# Mutating a nanobody against thioredoxin

The target is thioredoxin: MMVNEIKNSQQFEQQVLNSANPVFVDFWAECCGPCRSVSPVVEELSTEYDGKVDFVKINVDENGELAQKYSVFSIPTITIFKNGEVVSQKVGASTKESFKTMIDSALS

The starting nanobody, numbered sequentially rather than by an antibody scheme: QVQLQESGGGLVQPGGSLRLSCAASGSVGRFYGSGWYRQPPGKQREWVATIWGGGTTIYADSVKGRFAISRDNAKNTVYLQMNDLKPEDTAVYYCNAQDDNGDSWGQGTQVTVSS

In silico complex, binder last:
């Protein structure tokens, strides 16, 4: 399964705001060690929730205005969108189980 | 083991300028984000500006156009240039740096904007 990279506001609107599924958004940057440790966990989750939750990532160095709009001042930050609205946000690296709890809450 | 030291605070008249510095020392690695926060008297700490590892900067609406964050990697120092200061900018200013071990914070520097 694939974590799609959002590269501009048009893709964000199409893939996140207009999505029929909840969207798990990973805000990251190239030089971020904890972001790299989170990446394989997010890939596993994208397979486990295939068809139920969409997974995307957003580079804060390339998308500063999006990061600011959603109050992302530290990375990694995980934000879950549902019906175009933020329903959950978690700052910092975390465990797969913690992310599953966030996702399951958004699906209930 | 990263220590952050703020400097450059003080008393300034409305409309004036100050430049804050945040020097990092100790086990300094690559920071993937650095920023400034402030705590006005009797209020909670609020975000001011961030510079990401790739150089992108973002600002709180209340300071946009007046404040500029920058970084000198050779000196491991982050700056906040504050122009057109207003009494509302009075606060203790804290710098923050993000690395593989999490967030580090300085002790703060007082900025007072008053006649």
């Amino acid at each position: 399964m694939m974590v799609n990279e959002i590269k501009n506001s048009q893709q964000f609107e199409q893939q996140v705001l207009n999505s029929a599924n909840p969207v798990f958004v990973d805000f990251w940057a190239e030089c971020c060690g904890p972001c790299r440790s989170v990446s394989p966990v997010v890939e596993e989750l994208s397979t486990e929730y295939d068809g139920k939750v969409d997974f995307v990532k957003i580079n804060v160095d390339e998308n500063g205005e999006l990061a600011q709009k959603y109050s992302v001042f530290s990375i990694p930050t995980i934000t879950i969108f549902k019906n175009g609205e933020v329903v959950s946000q978690k700052v910092g690296a975390s465990t797969k189980e913690s992310f599953k709890t966030m996702i399951d809450s958004a699906l209930s | 083991q990263v220590q952050l030291q703020e400097s450059g605070g003080g008393l300034v008249q409305p409309g004036g300028s100050l430049r804050l510095s945040c020097a990092a020392s100790g086990s300094v690695g690559r920071f993937y984000g650095s920023g400034w926060y402030r705590q006005p008297p009797g209020k909670q700490r609020e975000w001011v500006a961030t510079i990401w590892g790739g150089g992108t900067t973002i600002y709180a609406d209340s300071v946009k156009g007046r404040f500029a964050i920058s970084r000198d990697n050779a000196k491991n120092t982050v700056y906040l240039q504050m122009n057109d200061l207003k009494p509302e900018d009075t606060a203790v200013y804290y710098c923050n740096a993000q690395d593989d071990n999490g967030d580090s914070w300085g002790q703060g520097t007082q900025v007072t904007v008053s006649s």

Every structure and every effect on binding described here comes from computation, not from measurement.

## Trial 1: I58D

The mutation I58D, in CDR2 of the starting design, is predicted to be very harmful. The isoleucine rests against G64 and Q68 on a target helix, whereas with aspartate the nanobody cannot be placed reliably. There are no new contacts to interpret, but a charged group is plausibly a poor substitute for hydrocarbon on this surface. The starting design remains the running best.

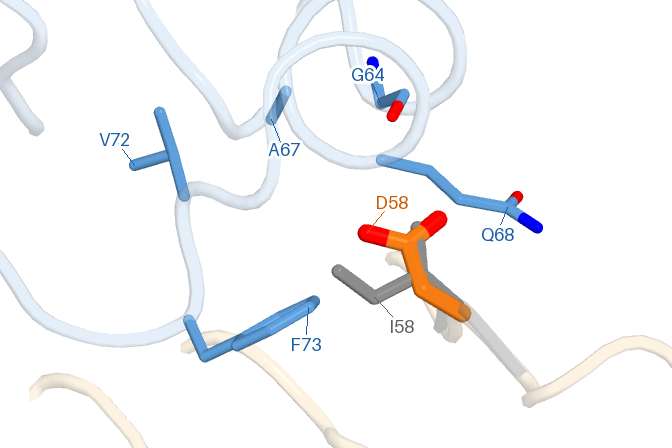
I58D near target G64, Q68 and F73, with the old side chain in gray, the new one in orange and target residues in blue. The close-ups each come from a single predicted structure, whose polar contacts are dashed; the text counts only contacts that most of the models share.

## Trial 2: R30Y

In CDR1, R30Y is predicted to be helpful. The arginine has no stable partner on the target, while the tyrosine lies against target C31, so an idle position probably gains useful packing surface. Elsewhere, binder Y32 gives up its own contact with that cysteine, and binder D100 gains a salt bridge to target R36. This becomes the running best.

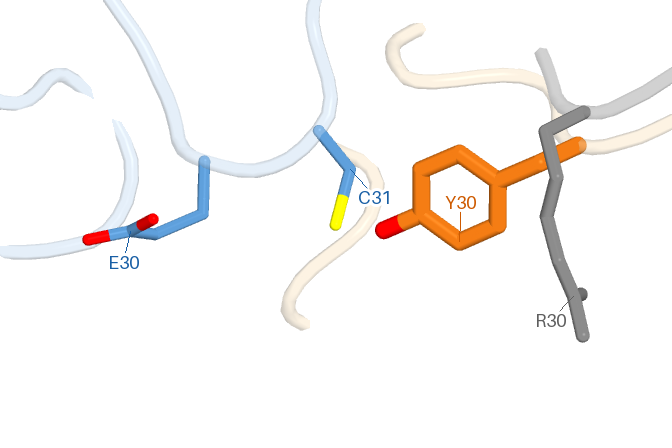
R30Y beside target E30 and C31.

## Trial 3: T50V

The prediction for T50V, in CDR2, is that it is helpful. Threonine only grazes target F73, but valine, with a methyl in place of the hydroxyl, settles against the ring. A fully nonpolar side chain likely suits that aromatic neighbor better.

The surroundings adjust too. Binder Y32 regains target C31, binder T56 adds a hydrogen bond to target D61, and binder I58 moves from target G64 to A67. Binder W47 loses target Q68, and binder Q98 loses its hydrogen bond to target S74. T50V joins R30Y in the running best.

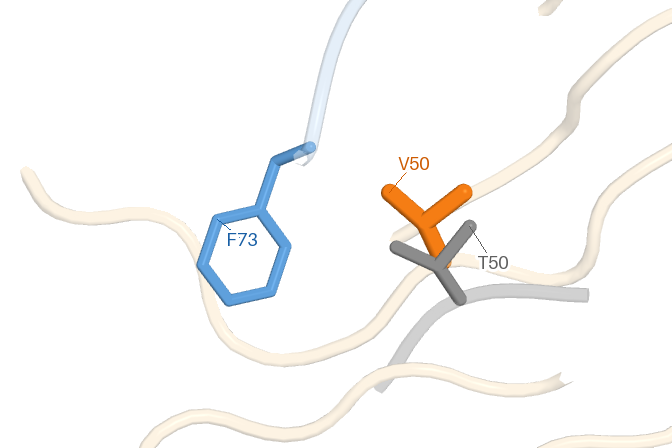
T50V next to target F73.

## Trial 4: D100E

Lengthening a CDR3 acid with D100E is predicted to be harmless, though it brings no gain. Aspartate forms a salt bridge with target R36 and a hydrogen bond to the backbone of target G33. Glutamate keeps only the salt bridge, which suggests that the charge matters more here than the exact reach. The running best keeps D100.

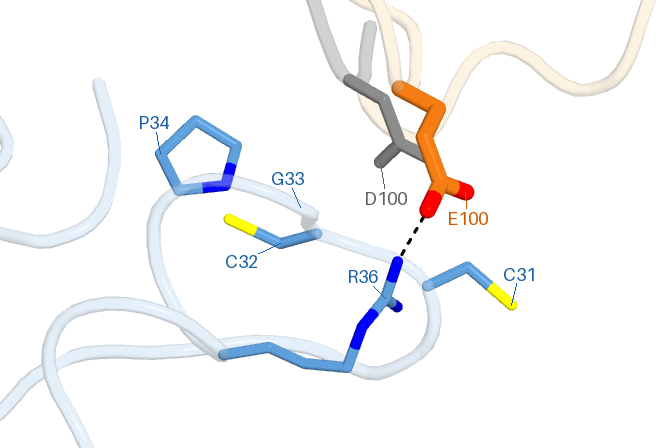
D100E with target G33, P34 and R36.

## Trial 5: W52V

W52V, in CDR2, is predicted to be harmful. Tryptophan spans a largely nonpolar patch formed by target loop residues V60, F73, S74 and I75. Valine no longer reaches V60, and probably cannot cover the patch as a flat ring does. Also lost are the contact of binder Y32 with target C31, the bond from binder T56 to the target D61 backbone, and the salt bridge of binder D100. The mutation is dropped.

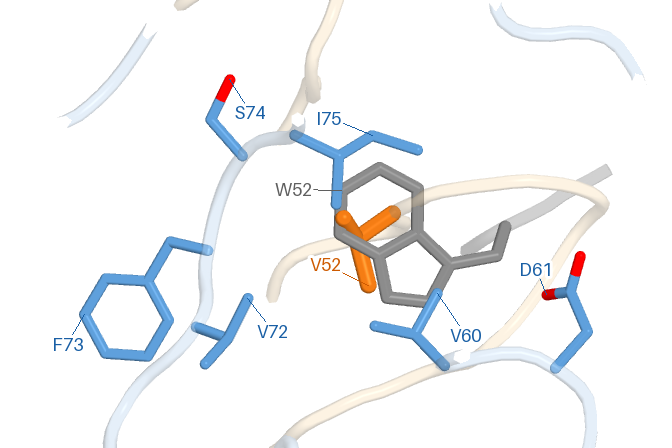
W52V among target V60, F73, S74 and I75.

## Trial 6: G54D

Adding a side chain in CDR2 with G54D is predicted to be harmful. The glycine backbone hydrogen-bonds to target D61, while aspartate bonds to the backbone of target G64 and the nanobody shifts. New hydrogen bonds link binder Y30 to target D61 and binder W52 to the target V72 backbone, but binder T56 loses its bonds to D61, and binder Y32 trades target P34 for A29. An acid may be hard to accommodate so close to the target's own aspartate. G54 stays.

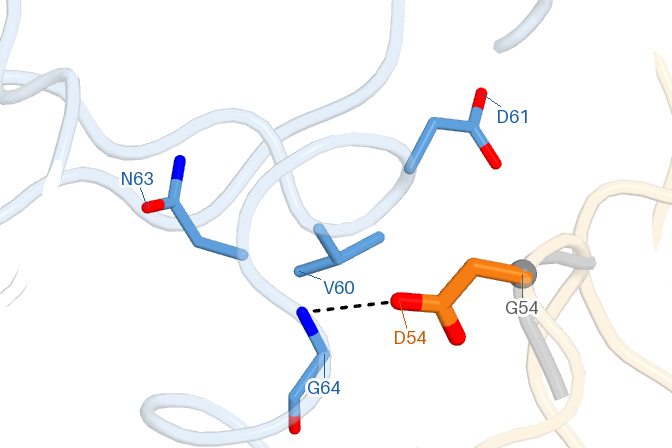
G54D near target D61 and G64, with the old binder laid onto the new pose.

## Trial 7: W52L

A very harmful effect is predicted for W52L. Leucine holds on to target V60, F73 and S74 but loses I75. Binder Y32 leaves target C31 and binder T56 loses its bond to the target D61 backbone, although binder Q98 regains target S74. Neither aliphatic residue replaces the tryptophan, consistent with a need for an aromatic face. The contacts do not explain why leucine fares worse than valine.

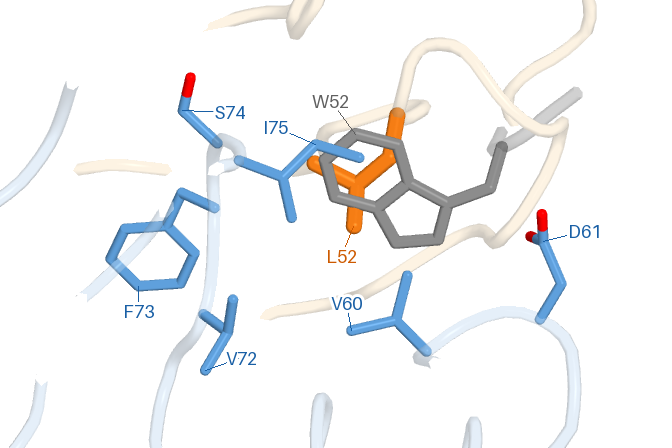
W52L with target V60, F73, S74 and I75.

## Trial 8: I58L

I58L merely moves a branch of the side chain, and it is predicted to be very harmful. In the running best, isoleucine touches target A67, Q68 and F73, whereas leucine meets G64 and Q68. Binder V50 also loses target F73, binder Y32 loses target C31, and the salt bridge to target R36 opens. Added contacts from binder W47 and Q98 do not compensate. The site seems to need the shape of isoleucine as well as its nonpolar character, and I58 stays.

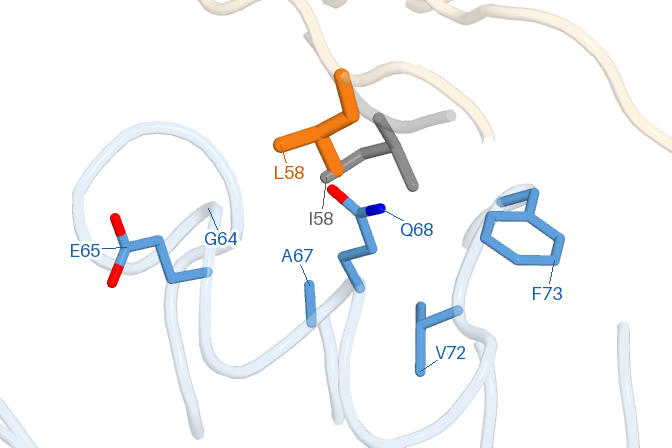
I58L beside target G64, A67, Q68 and F73.

## Trial 9: Q98T

In CDR3, Q98T is predicted to be very harmful. Glutamine hydrogen-bonds to the backbone of target F73, and the threonine variant yields no trustworthy model of the complex. Threonine may simply be too short to bring a polar group to that backbone. The running best is unchanged.

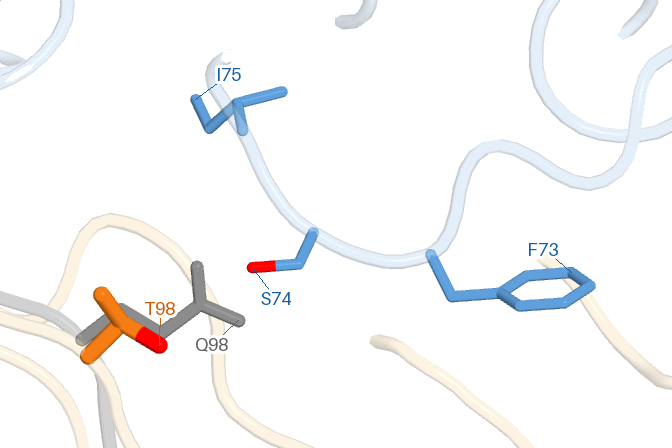
Q98T near target F73, S74 and I75.

## Trial 10: G53P

Placing proline in CDR2 with G53P is predicted to be harmful. Glycine just brushes target D61, while proline leans on target A29. Binder Q98 gains contact with target S74, but binder Y32 loses target C31 and binder D100 loses its salt bridge. Proline restricts the backbone, so this loop may need the conformational freedom of glycine, which is retained.

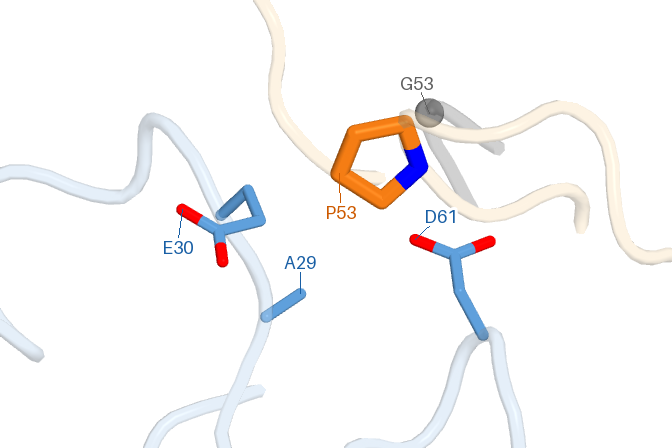
G53P with target A29, E30 and D61.

## Trial 11: Y32K

The CDR1 mutation Y32K is predicted to be very harmful. Tyrosine lies across target C31, C32, P34 and I75, and with lysine no dependable binding arrangement emerges. Those target side chains are largely nonpolar, so a slender, charged chain presumably matches them less well than a broad ring. The tyrosine stays.

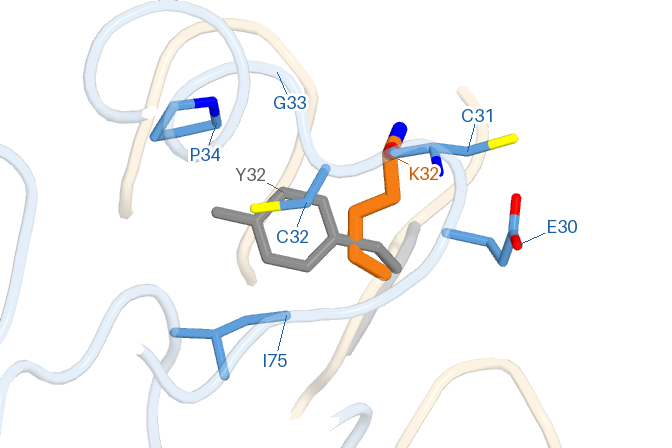
Y32K beside target C31, C32, P34 and I75.

## Trial 12: Y59F

Removing a CDR2 hydroxyl with Y59F is predicted to be harmless, leaving the design about level with the running best. Both residues hydrogen-bond to target Q68 through their backbone, which probably explains why the hydroxyl makes little difference. The mutation is not carried forward.

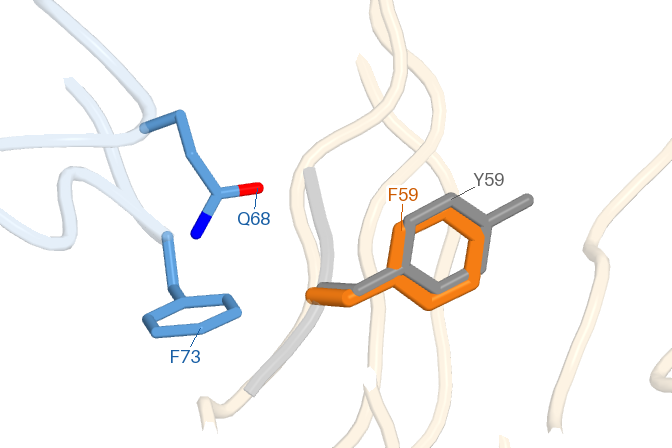
Y59F with target Q68 and F73.

## Trial 13: I58K

For I58K, the predicted effect is very harmful. Lysine leaves target A67, Q68 and F73 for G64 and E65, forming a salt bridge with the latter. Binder W47, W52 and Q98 pick up contacts, but binder V50 loses target F73 and binder D100 loses target R36. The new charge pair apparently cannot repay the lost nonpolar fit, and isoleucine is kept.

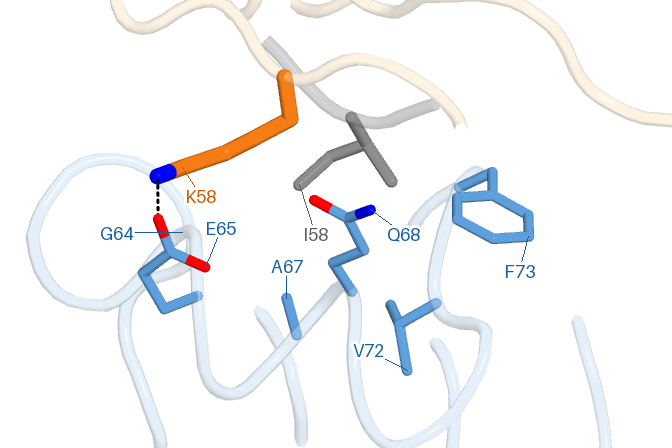
I58K among target G64, E65, A67, Q68 and F73.

## Trial 14: Y32R

Y32R is predicted to be harmful. Arginine keeps contact with target C32 and I75 and adds a hydrogen bond to the I75 backbone, but it lets go of target C31 and P34. Binder T56 also loses a hydrogen bond to target D61. The flat guanidinium group may partly imitate a ring, which would explain a milder penalty than with lysine. The running best retains tyrosine.

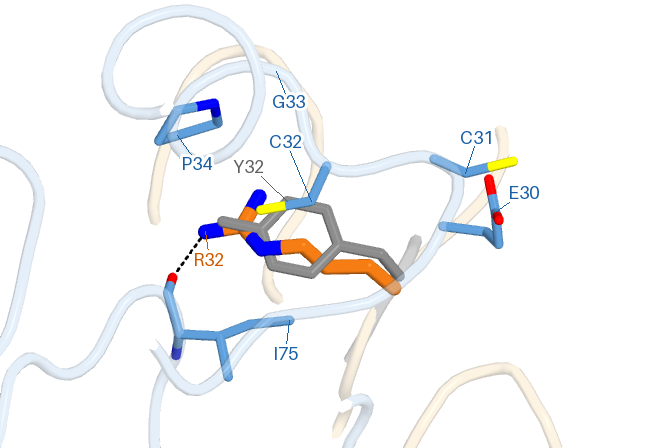
Y32R next to target C31, C32, P34 and I75.

## Trial 15: W52F

Exchanging one aromatic residue for another with W52F is predicted to be very helpful. Phenylalanine gives up target S74 but still spans V60, F73 and I75, which neither valine nor leucine manages. Nearby, binder T56 now rests on target V60 and hydrogen-bonds to its backbone. Binder Q98 recovers its bond to target S74, while binder Y32 loses target C31.

The smaller ring seems to cover the nonpolar patch while leaving its neighbors room to close in. W52F joins R30Y and T50V in the running best.

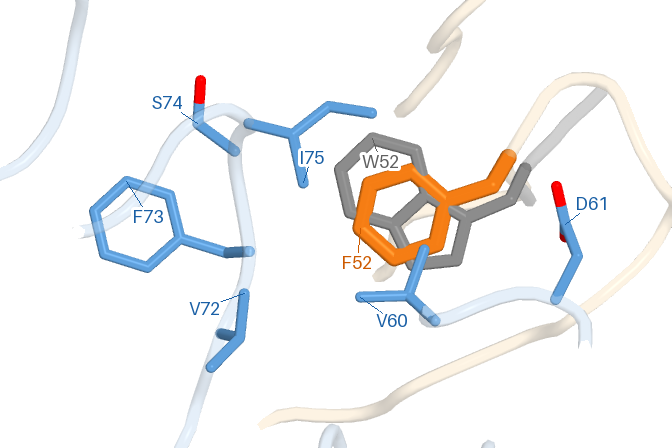
W52F among target V60, F73, S74 and I75.

## Trial 16: Y32F

Y32F is predicted to be harmless, with no clear advantage. Phenylalanine meets target C32, P34 and I75 just as tyrosine does, and binder F52 adds a contact with target S74. The ring, more than the hydroxyl, appears to do the work at this position. The running best stays as it is.

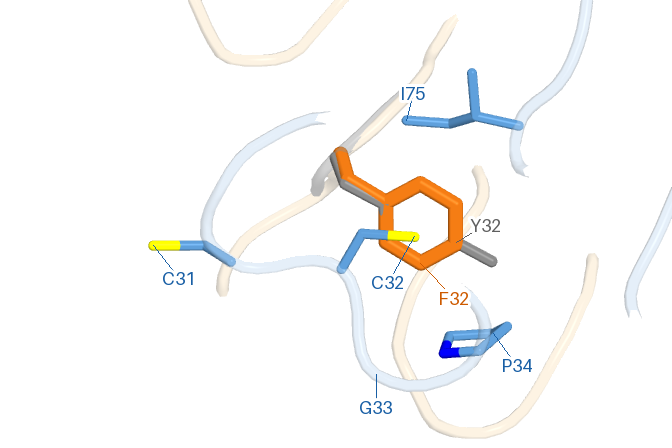
Y32F with target C32, P34 and I75.

## Trial 17: Y30M

A harmful effect is predicted for Y30M in CDR1. Tyrosine sits against target C31, whereas methionine makes only glancing contact. A rigid ring probably presents a steadier surface to the cysteine than a flexible chain does, and Y30 is kept.

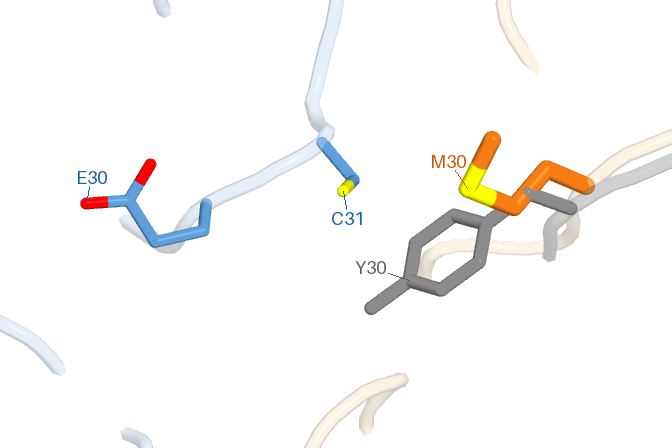
Y30M beside target E30 and C31.

## Trial 18: I58K

Made now in the design carrying F52, I58K is again predicted to be very harmful. Isoleucine contacts target A67 and Q68, and this time the lysine variant cannot be positioned with any certainty. The preference for isoleucine seems to hold with either aromatic residue at binder position 52.

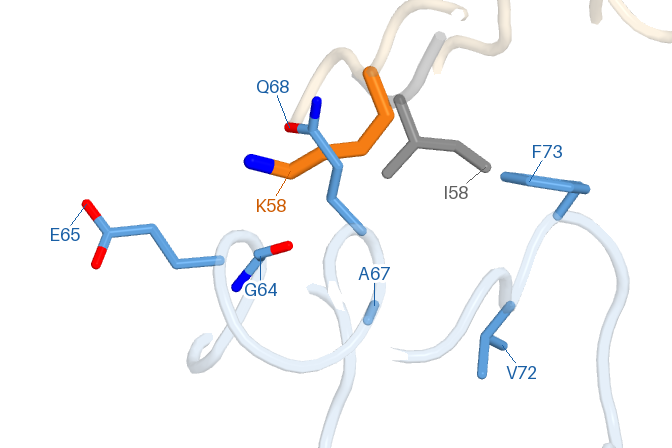
I58K near target G64, E65, A67 and Q68.

## The resulting design

The overall best is the design from trial 15, carrying R30Y, T50V and W52F. It is predicted to be far better than the start, and its interface is modelled with confidence.

Its sequence: QVQLQESGGGLVQPGGSLRLSCAASGSVGYFYGSGWYRQPPGKQREWVAVIFGGGTTIYADSVKGRFAISRDNAKNTVYLQMNDLKPEDTAVYYCNAQDDNGDSWGQGTQVTVSS

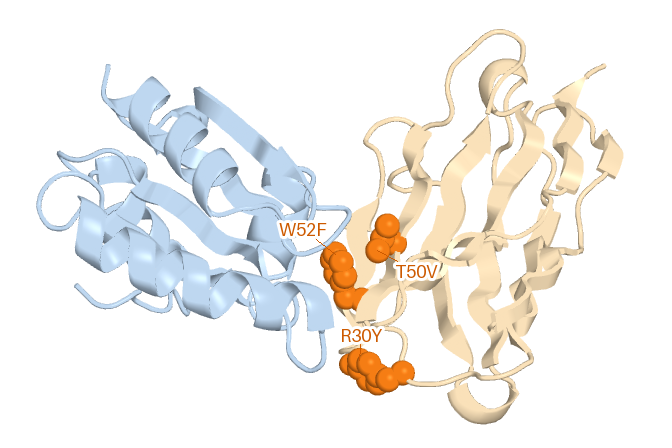
The final complex, with thioredoxin in pale blue, the nanobody in pale orange and the side chains that differ from the start as orange spheres.

## What thioredoxin wants from a binder

The predictions favor closely fitted nonpolar side chains around target V60, F73 and I75. Phenylalanine is the best residue tried at binder position 52, with valine at 50 and framework W47 also meeting target F73. Against target A67 and Q68, binder position 58 favors isoleucine over even its isomer leucine. Around the target cysteines, rings are preferred: tyrosine at binder position 30, and tyrosine or phenylalanine at 32.

Polar contacts complete the modelled interface. The favored binder keeps glycines at 53 and 54, with G54 and T56 bonding to target D61. It has glutamine at 98 to reach target S74, and either acid at 100 to pair with target R36. Binder position 59 works through its backbone and accepts tyrosine or phenylalanine.

The predictions argue against charges at binder positions 32 and 58, aliphatic replacements at 52, methionine at 30, proline at 53, aspartate at 54 and threonine at 98. A new salt bridge or hydrogen bond is no guarantee of a predicted gain when it comes at the expense of existing packing.